User: The target is a CheW-like domain-containing protein from Poribacteria bacterium: MSRRETFLCFSIDDNLLAIPIGSAVKVTRMMAFSPIDSDVEGVMGVVNLHGRTAYLLDISPKLGLPPRDPSPDKIVVFLEEDGVLVGVIADDLKGIFEAEAVDGMAPLSNLIEAFIPGDDMIALLNPKAITGMVKP

The starting nanobody, numbered sequentially along its chain, is: QVQLQESGGGLVQPGGSLRLSCAASGSLSDFVNAGWYRQAPGKQRELVAAIIIQTYPAYADSVKGRFTISRDNAKNTVYLQMNSLKPEDTAVYYCTAKEKRESGKYWGQGTQVTVSS

Folding the sequences together gives this model.
């Protein structure tokens, strides 16, 4: 029994990543942010998205990848879970796609919940784990 | 050019073990993704196991808990340890890898694994 779902795909350091479209809010170019002091690796600061405060996150170190430099050529993928809005720094937007049910390859990572199998391997991120980075 | 060469396939009884190796020739030093696919007669090629984002192992449900993928960067080699083998694991196993900044994948020629009484 299969059900098609829609995903937003983007890249970090040439790795393909996705989130469910239902968690995606907006994709923008990199914007100015207000730095904050945080004990959590990857929390860079806050930005204002249409009057809403969003935490700006670099998830790359938690994935074992080099930190993203917040240069103007980067993008921010905004996502929301349980009322918490965050922006994830990424390199490139790859688009929106549909796939039948994400098949059960379950990784051991905190941020990766599954993979979308195919010729191009895509890591499906767990939006709750990402927004959880900014919860005490 | 980079070539991938699989080895370690063969005939094994149900419940047995095999270890597949995939060695890269050439100058690959950084794989972004590496993995194993298999194709049984009359079936589509399916992903078995992968290391993605350089370090994260992932497995198809049918092999989870029985197969372990690993990588030795010094030897430029990817391994698939297959334990508790079943007749349903019978297939040609293909290694694949993607180098950073390359748009395409490299594929090995395949190695036959046969699990039979």
């Amino acid at each position: 029994m299969s059900r098609r779902e829609t995903f937003l795909c983007f890249s970090i350091d040439d790795n393909l990543l996705a989130i469910p479209i239902g968690s995606a809010v907006k994709v923008t170019r990199m914007m100015a942010f207000s730095p904050i002091d945080s004990d959590v690796e990857g929390v860079m600061g806050v930005v204002n998205l249409h009057g809403r405060t969003a935490y700006l996150l670099d998830i790359s170190p938690k994935l074992g990848l080099p930190p993203r430099d917040p240069s103007p050529d980067k993008i921010v993928v905004f996502l929301e879970e349980d009322g918490v809005l965050v922006g994830v720094i990424a390199d490139d937007l790859k688009g929106i796609f549909e796939a039948e049910a994400v098949d059960g390859m379950a990784p051991l990572s905190n941020l990766i919940e599954a993979f979308i199998p195919g010729d191009d391997m895509i890591a499906l991120l767990n939006p709750k784990a990402i927004t959880g980075m900014v919860k005490p | 050019q980079v070539q991938l060469q699989e080895s370690g396939g063969g005939l094994v009884q149900p419940g047995g073990s095999l270890r597949l190796s995939c060695a890269a020739s050439g100058s690959l030093s950084d794989f972004v993704n590496a993995g194993w696919y298999r194709q049984a007669p009359g079936k589509q090629r399916e992903l078995v196991a992968a290391i993605i984002i350089q370090t994260y192992p992932a497995y198809a449900d049918s092999v989870k808990g029985r197969f372990t993928i690993s990588r030795d960067n010094a030897k430029n080699t990817v391994y698939l340890q297959m334990n508790s083998l079943k007749p349903e694991d019978t297939a040609v196993y293909y290694c694949t890898a993607k180098e950073k900044r390359e748009s395409g994948k490299y594929w090995g020629q395949g190695t036959q694994v046969t699990v039979s009484s």

Advisor: All structures and outcomes here are computed predictions, with no experiment to confirm them.

User: What do the binder mutations Thr55→Arg in CDR2 and Lys98→Arg in CDR3 do?

Advisor: Neither original residue has a steady target contact. Predicted affinity increases, and this variant becomes the parent. Arg55 hydrogen-bonds to the target's Gly64 backbone, while Arg98 bonds to its Asp14 backbone and forms a salt bridge with its Asp120. Arginine's reach probably helps.

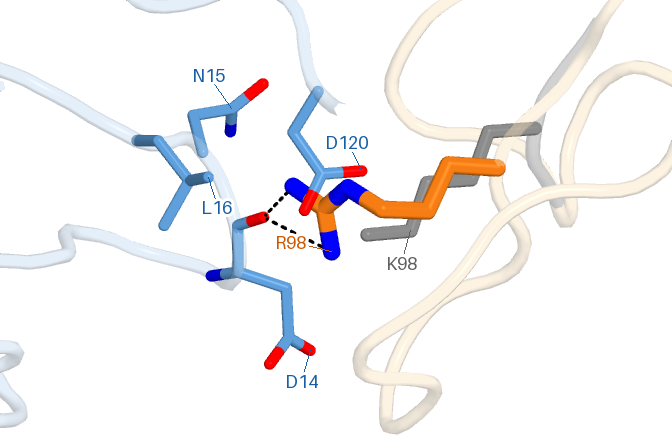
Lys98→Arg near target Asp14 and Asp120, with the old side chain gray, the new one orange and target residues blue. Each close-up shows one of several predicted models, with close polar atoms joined by dashes; a bond that most other predictions lack is treated as absent in the text.

User: What about Ala58→Val and Lys105→Arg?

Advisor: Ala58 touches target Phe115; Lys105 hydrogen-bonds to the target backbone at Gly118 and Asp119. The variant is superior by the score, so both mutations carry forward. Val58 still meets Phe115, and Arg105 keeps the Asp119 bond while reaching target Met121. Either may cover this hydrophobic patch more fully.

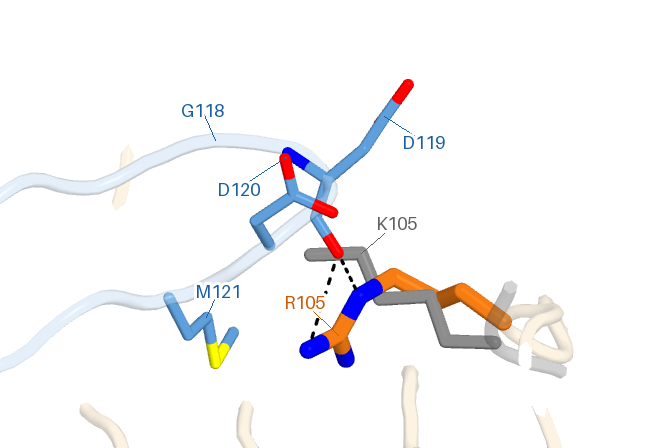
Lys105→Arg beside target Gly118 through Met121.

User: And Ile52→Leu with Ile53→Lys?

Advisor: Ile52 rests on target Phe115, and Ile53 on target Asn15, Leu65 and Ala123. Predicted affinity decreases sharply. The binder has no reliable placement, perhaps because lysine brings charge into a largely nonpolar spot.

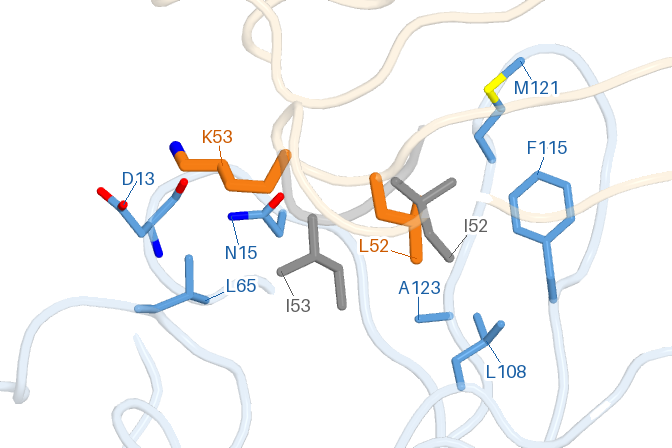
Ile52→Leu and Ile53→Lys overlaid on the parent's pose near target Asn15, Leu65 and Phe115.

User: How do Arg55→Gln and Arg105→His fare?

Advisor: Arg55 contacts target Gly64, and Arg105 target Asp119 and Met121. This pair is far inferior by the score. Gln55 only grazes the target, and His105 keeps the Asp119 bond but loses Met121. Shedding positive charge probably suits this acidic site poorly.

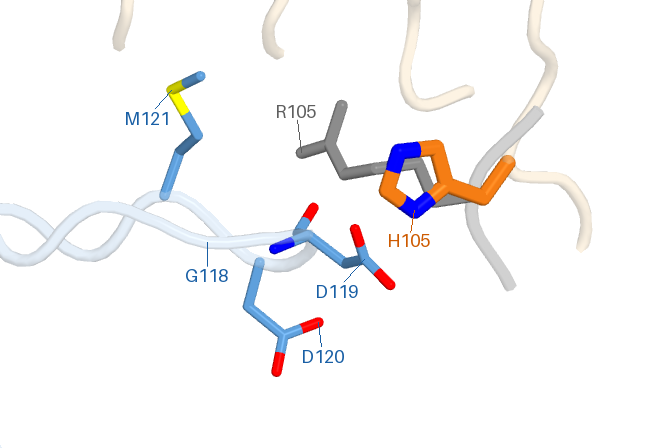
Arg105→His beside target Asp119, Asp120 and Met121.

User: What happens with Arg98→Ser and Lys100→Ile?

Advisor: In this parent, Arg98 just brushes target Asp120, while Lys100 forms a salt bridge with target Asp13. A large decrease in predicted affinity follows. The new contacts are uncertain, but neither replacement can pair its charge with an aspartate, a plausible cause.

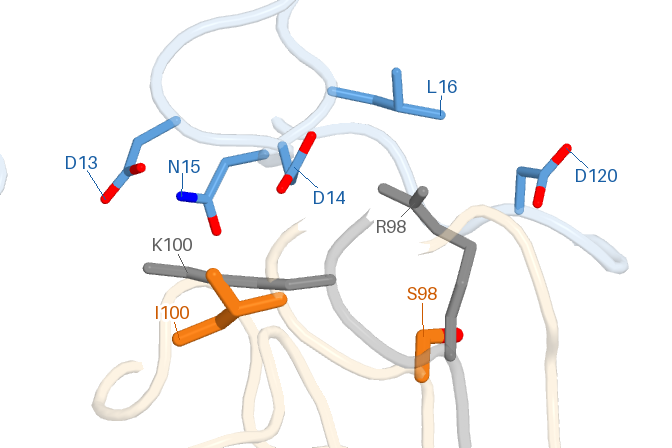
Arg98→Ser and Lys100→Ile near target Asp13, Asp14 and Asp120.

User: And Arg98→Lys with Arg101→Gly?

Advisor: Arg98 skims target Asp120, and Arg101 bonds through its backbone to target Asp14. Predicted affinity is essentially unchanged, and the parent stays. Lys98 has no steady contact, while Gly101 keeps the bond, which needs no side chain.

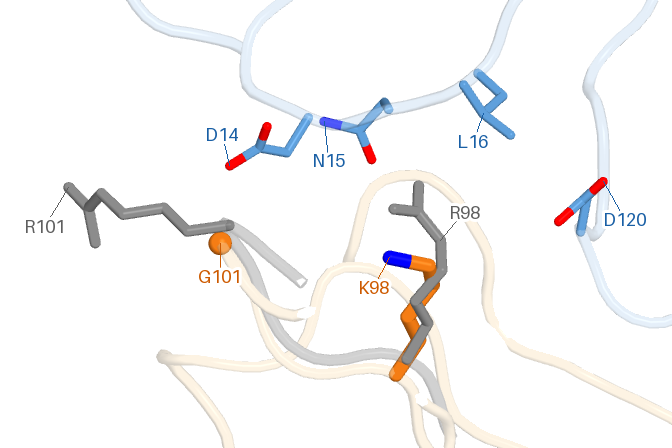
Arg98→Lys and Arg101→Gly near target Asp14 and Asp120.

User: What of Arg101→Thr and Arg105→Glu?

Advisor: Arg101 bonds to target Asp14, and Arg105 to target Asp119. By the score, the variant is far inferior. No dependable pose emerges; glutamate is probably repelled by the target's Asp119 and Asp120.

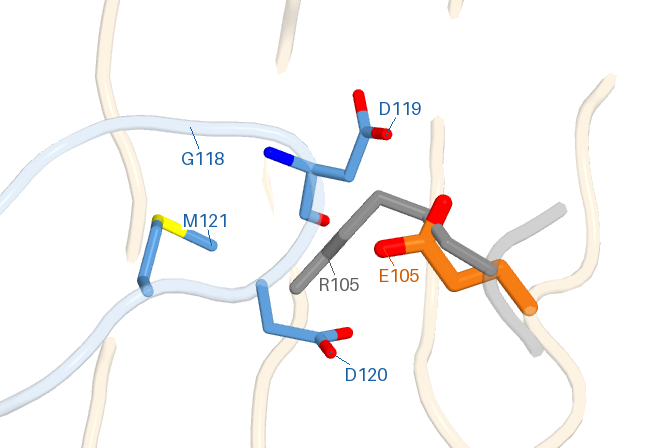
Arg105→Glu beside target Asp119 and Asp120.

User: How about Asn33→His, Arg98→Tyr and Arg105→Tyr?

Advisor: Asn33, in CDR1, touches target Met121; Arg98 lies at the edge of target Asp120, and Arg105 against target Asp119 and Met121. Predicted affinity decreases greatly. The placement is unresolved, possibly because bulky rings replace two positive charges near acidic residues.

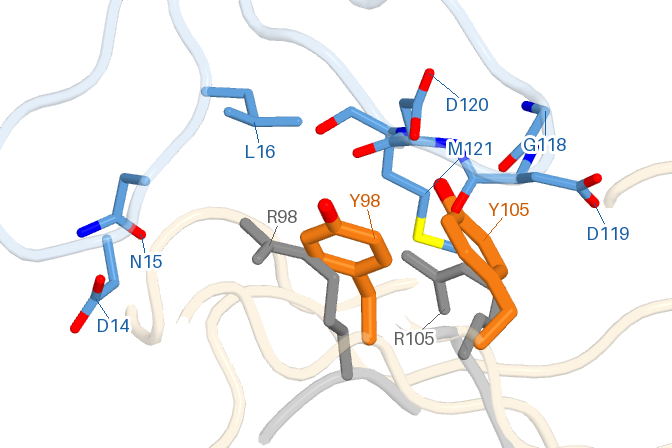
Arg98→Tyr and Arg105→Tyr overlaid on the parent's pose near target Asp14, Asp119 and Asp120.

User: And Val32→Met, Arg101→His and Arg105→Lys?

Advisor: Val32, in CDR1, meets target Asp14 and Asn15, and the arginines bond to target Asp14 and Asp119. The combination is far inferior by the score. Met32 keeps its neighbors, but His101 and Lys105 lack those hydrogen bonds, which may explain the drop.

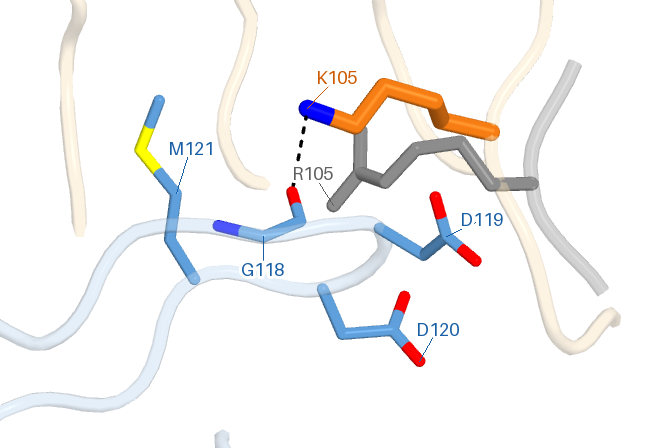
Arg105→Lys beside target Asp119 and Met121.

User: What do Asn33→Phe and Arg101→Asn do?

Advisor: Asn33 contacts target Met121, and Arg101 target Asp14. Predicted affinity decreases steeply. Both contacts persist, yet binder Tyr37 and Ala50 lose Met121 as binder Leu47 gains it, hinting that the ring disturbs packing there.

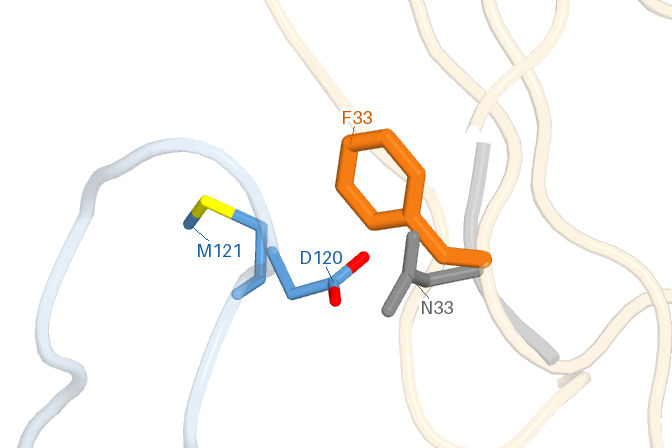
Asn33→Phe beside target Asp120 and Met121.

User: What about Tyr56→Phe with Arg105→Lys?

Advisor: Tyr56, in CDR2, hydrogen-bonds to the target's Leu63 backbone and lies against its Leu108, Ser109 and Ile112; Arg105 bonds to its Asp119 backbone. This variant is inferior by the score. Phe56 retains the packing and Lys105 still touches Asp119, but both bonds vanish, the likely cost.

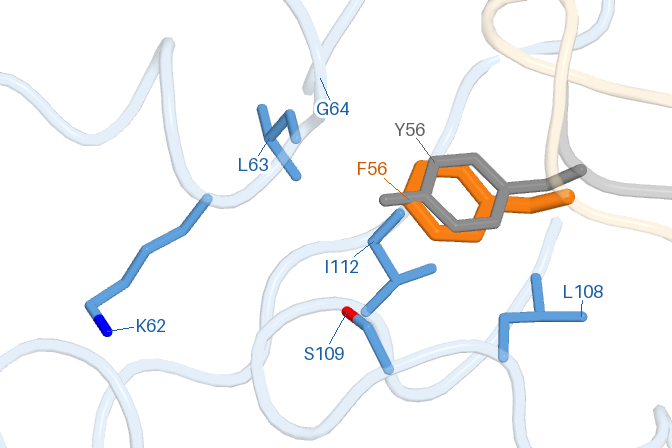
Tyr56→Phe among target Leu63, Leu108, Ser109 and Ile112.

User: And Ile52→Trp, Ile53→Asn and Arg55→Thr?

Advisor: On the target, Ile52 touches Phe115, Ile53 touches Asn15, Leu65 and Ala123, and Arg55 touches Gly64. Predicted affinity decreases. Trp52 spreads across more of the target, including Leu17, and Asn53 bonds to the target's Leu63 and Gly64 backbones. However, Thr55 hardly engages, and binder Val32, Tyr37 and Leu47 each lose a contact, so the added bulk may shift the interface.

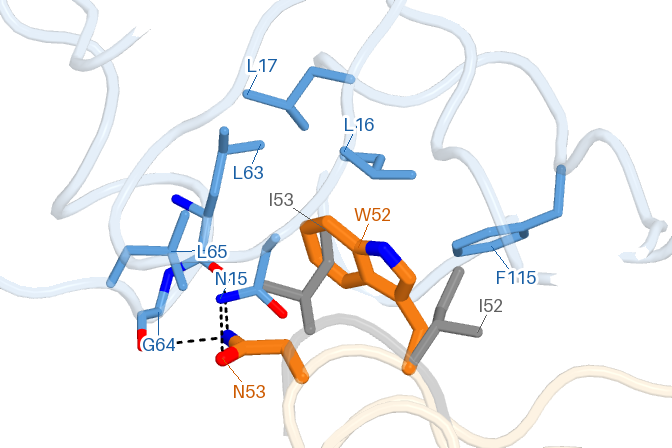
Ile52→Trp and Ile53→Asn near target Leu17, Gly64, Leu65 and Phe115.

User: How do Val32→His, Val58→Ile and Lys100→Tyr fare?

Advisor: Val32 meets target Asp14 and Asn15, Val58 target Phe115, and Lys100 target Asp13. The result is far inferior by the score. Without a trustworthy pose the cause is unclear, though losing the Asp13 salt bridge is a candidate.

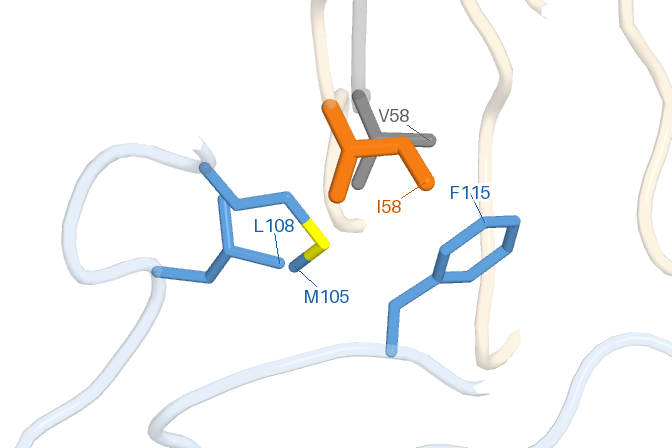
Val58→Ile near target Met105, Leu108 and Phe115.

User: What about Ala34→Thr, Glu99→Arg and Arg101→Gly?

Advisor: Ala34 and Glu99 have no steady target contact; Arg101's backbone bonds to target Asp14. Predicted affinity increases, making this the parent. Thr34 and Arg99 also lack steady contacts, and Gly101 keeps the bond. Target Asp120 gains a hydrogen bond from binder Asn33 and a salt bridge from binder Arg105, which gives up its bond to target Asp119. Removing an acid or reshaping CDR3 may help, but no mutation is isolated.

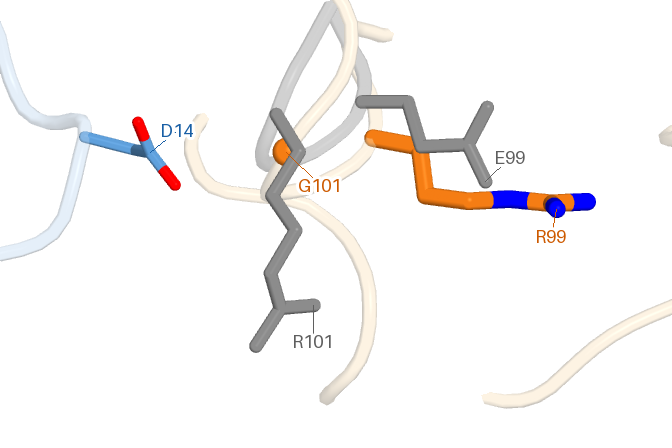
Arg101→Gly and Glu99→Arg with target Asp14.

User: And Tyr56→Phe with Gly101→Lys?

Advisor: Tyr56 bonds to target Leu63, and Gly101 to target Asp14. The variant is about level by the score, so the parent stays. Phe56 packs without the bond, Lys101 only grazes Asp14, and binder Arg105 returns from target Asp120 to Asp119. This tolerance suggests that Lys105 mattered more in the earlier Phe56 variant, although the parents differ.

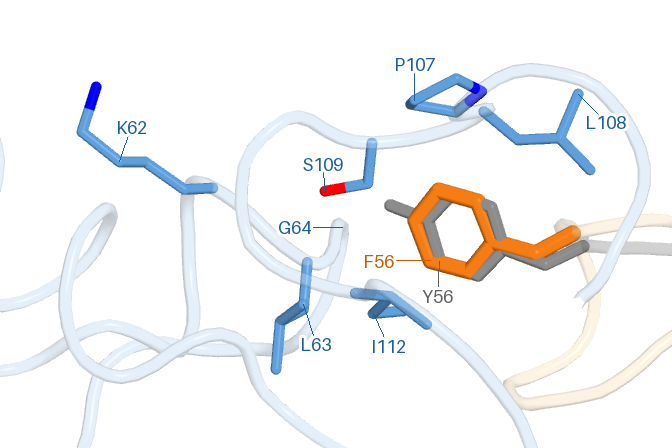
Tyr56→Phe near target Leu63, Pro107, Leu108 and Ile112.

User: What happens with Asn33→Arg, Tyr56→Gly and Pro57→Asn?

Advisor: Asn33 engages target Asp120 and Met121, Tyr56 sits among target Leu63, Leu108, Ser109 and Ile112, and Pro57 brushes Leu108. Predicted affinity decreases heavily. The binder cannot be placed with confidence; removing the ring and proline plausibly costs packing and loop rigidity.

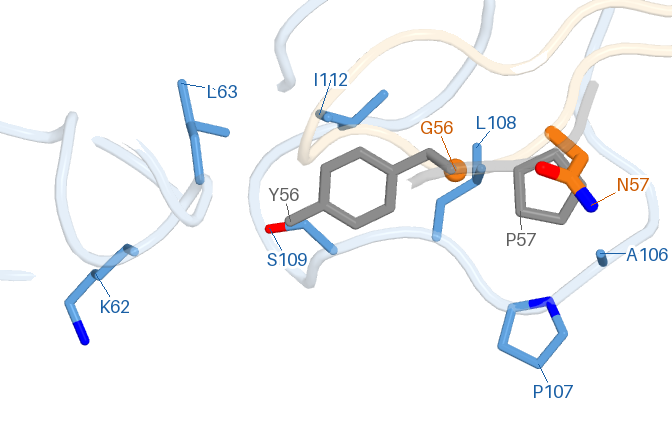
Tyr56→Gly and Pro57→Asn overlaid on the parent's pose near target Leu63, Leu108 and Ile112.

User: Which design is best overall?

Advisor: The one carrying Ala34→Thr, Thr55→Arg, Ala58→Val, Lys98→Arg, Glu99→Arg, Arg101→Gly and Lys105→Arg is far superior to the start by the score, with a confidently predicted interface: QVQLQESGGGLVQPGGSLRLSCAASGSLSDFVNTGWYRQAPGKQRELVAAIIIQRYPVYADSVKGRFTISRDNAKNTVYLQMNSLKPEDTAVYYCTARRKGESGRYWGQGTQVTVSS

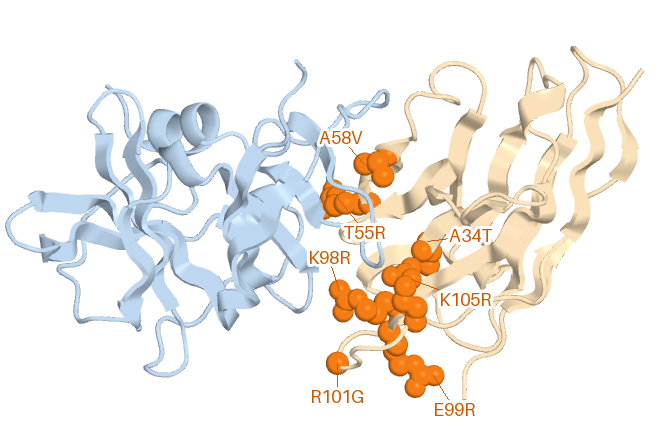
The final complex, with the target pale blue, the binder pale orange and side chains that differ from the start as orange spheres.

User: What does this target want from a binder?

Advisor: The predictions favor a positive CDR3 facing target Asp13, Asp14, Asp119 and Asp120: lysine at 100, arginine at 105, and arginine or perhaps lysine at 98. Binder position 101 bonds through its backbone, so glycine suffices.

They also favor hydrophobic cover for target Leu65, Phe115, Met121 and Ala123, supplied by binder Tyr37, Leu47, Ala50, Ile52, Ile53 and Val58, plus an aromatic ring at 56 against target Leu108 and Ile112. Binder Val32, Asn33 and Arg55 complete the interface.

The predictions disfavor variants that remove positive charge at 98, 100 or 105, enlarge 32 or 33, make 53 polar, or strip the ring from 56. Because the mutations come in groups, each single-position preference remains an inference.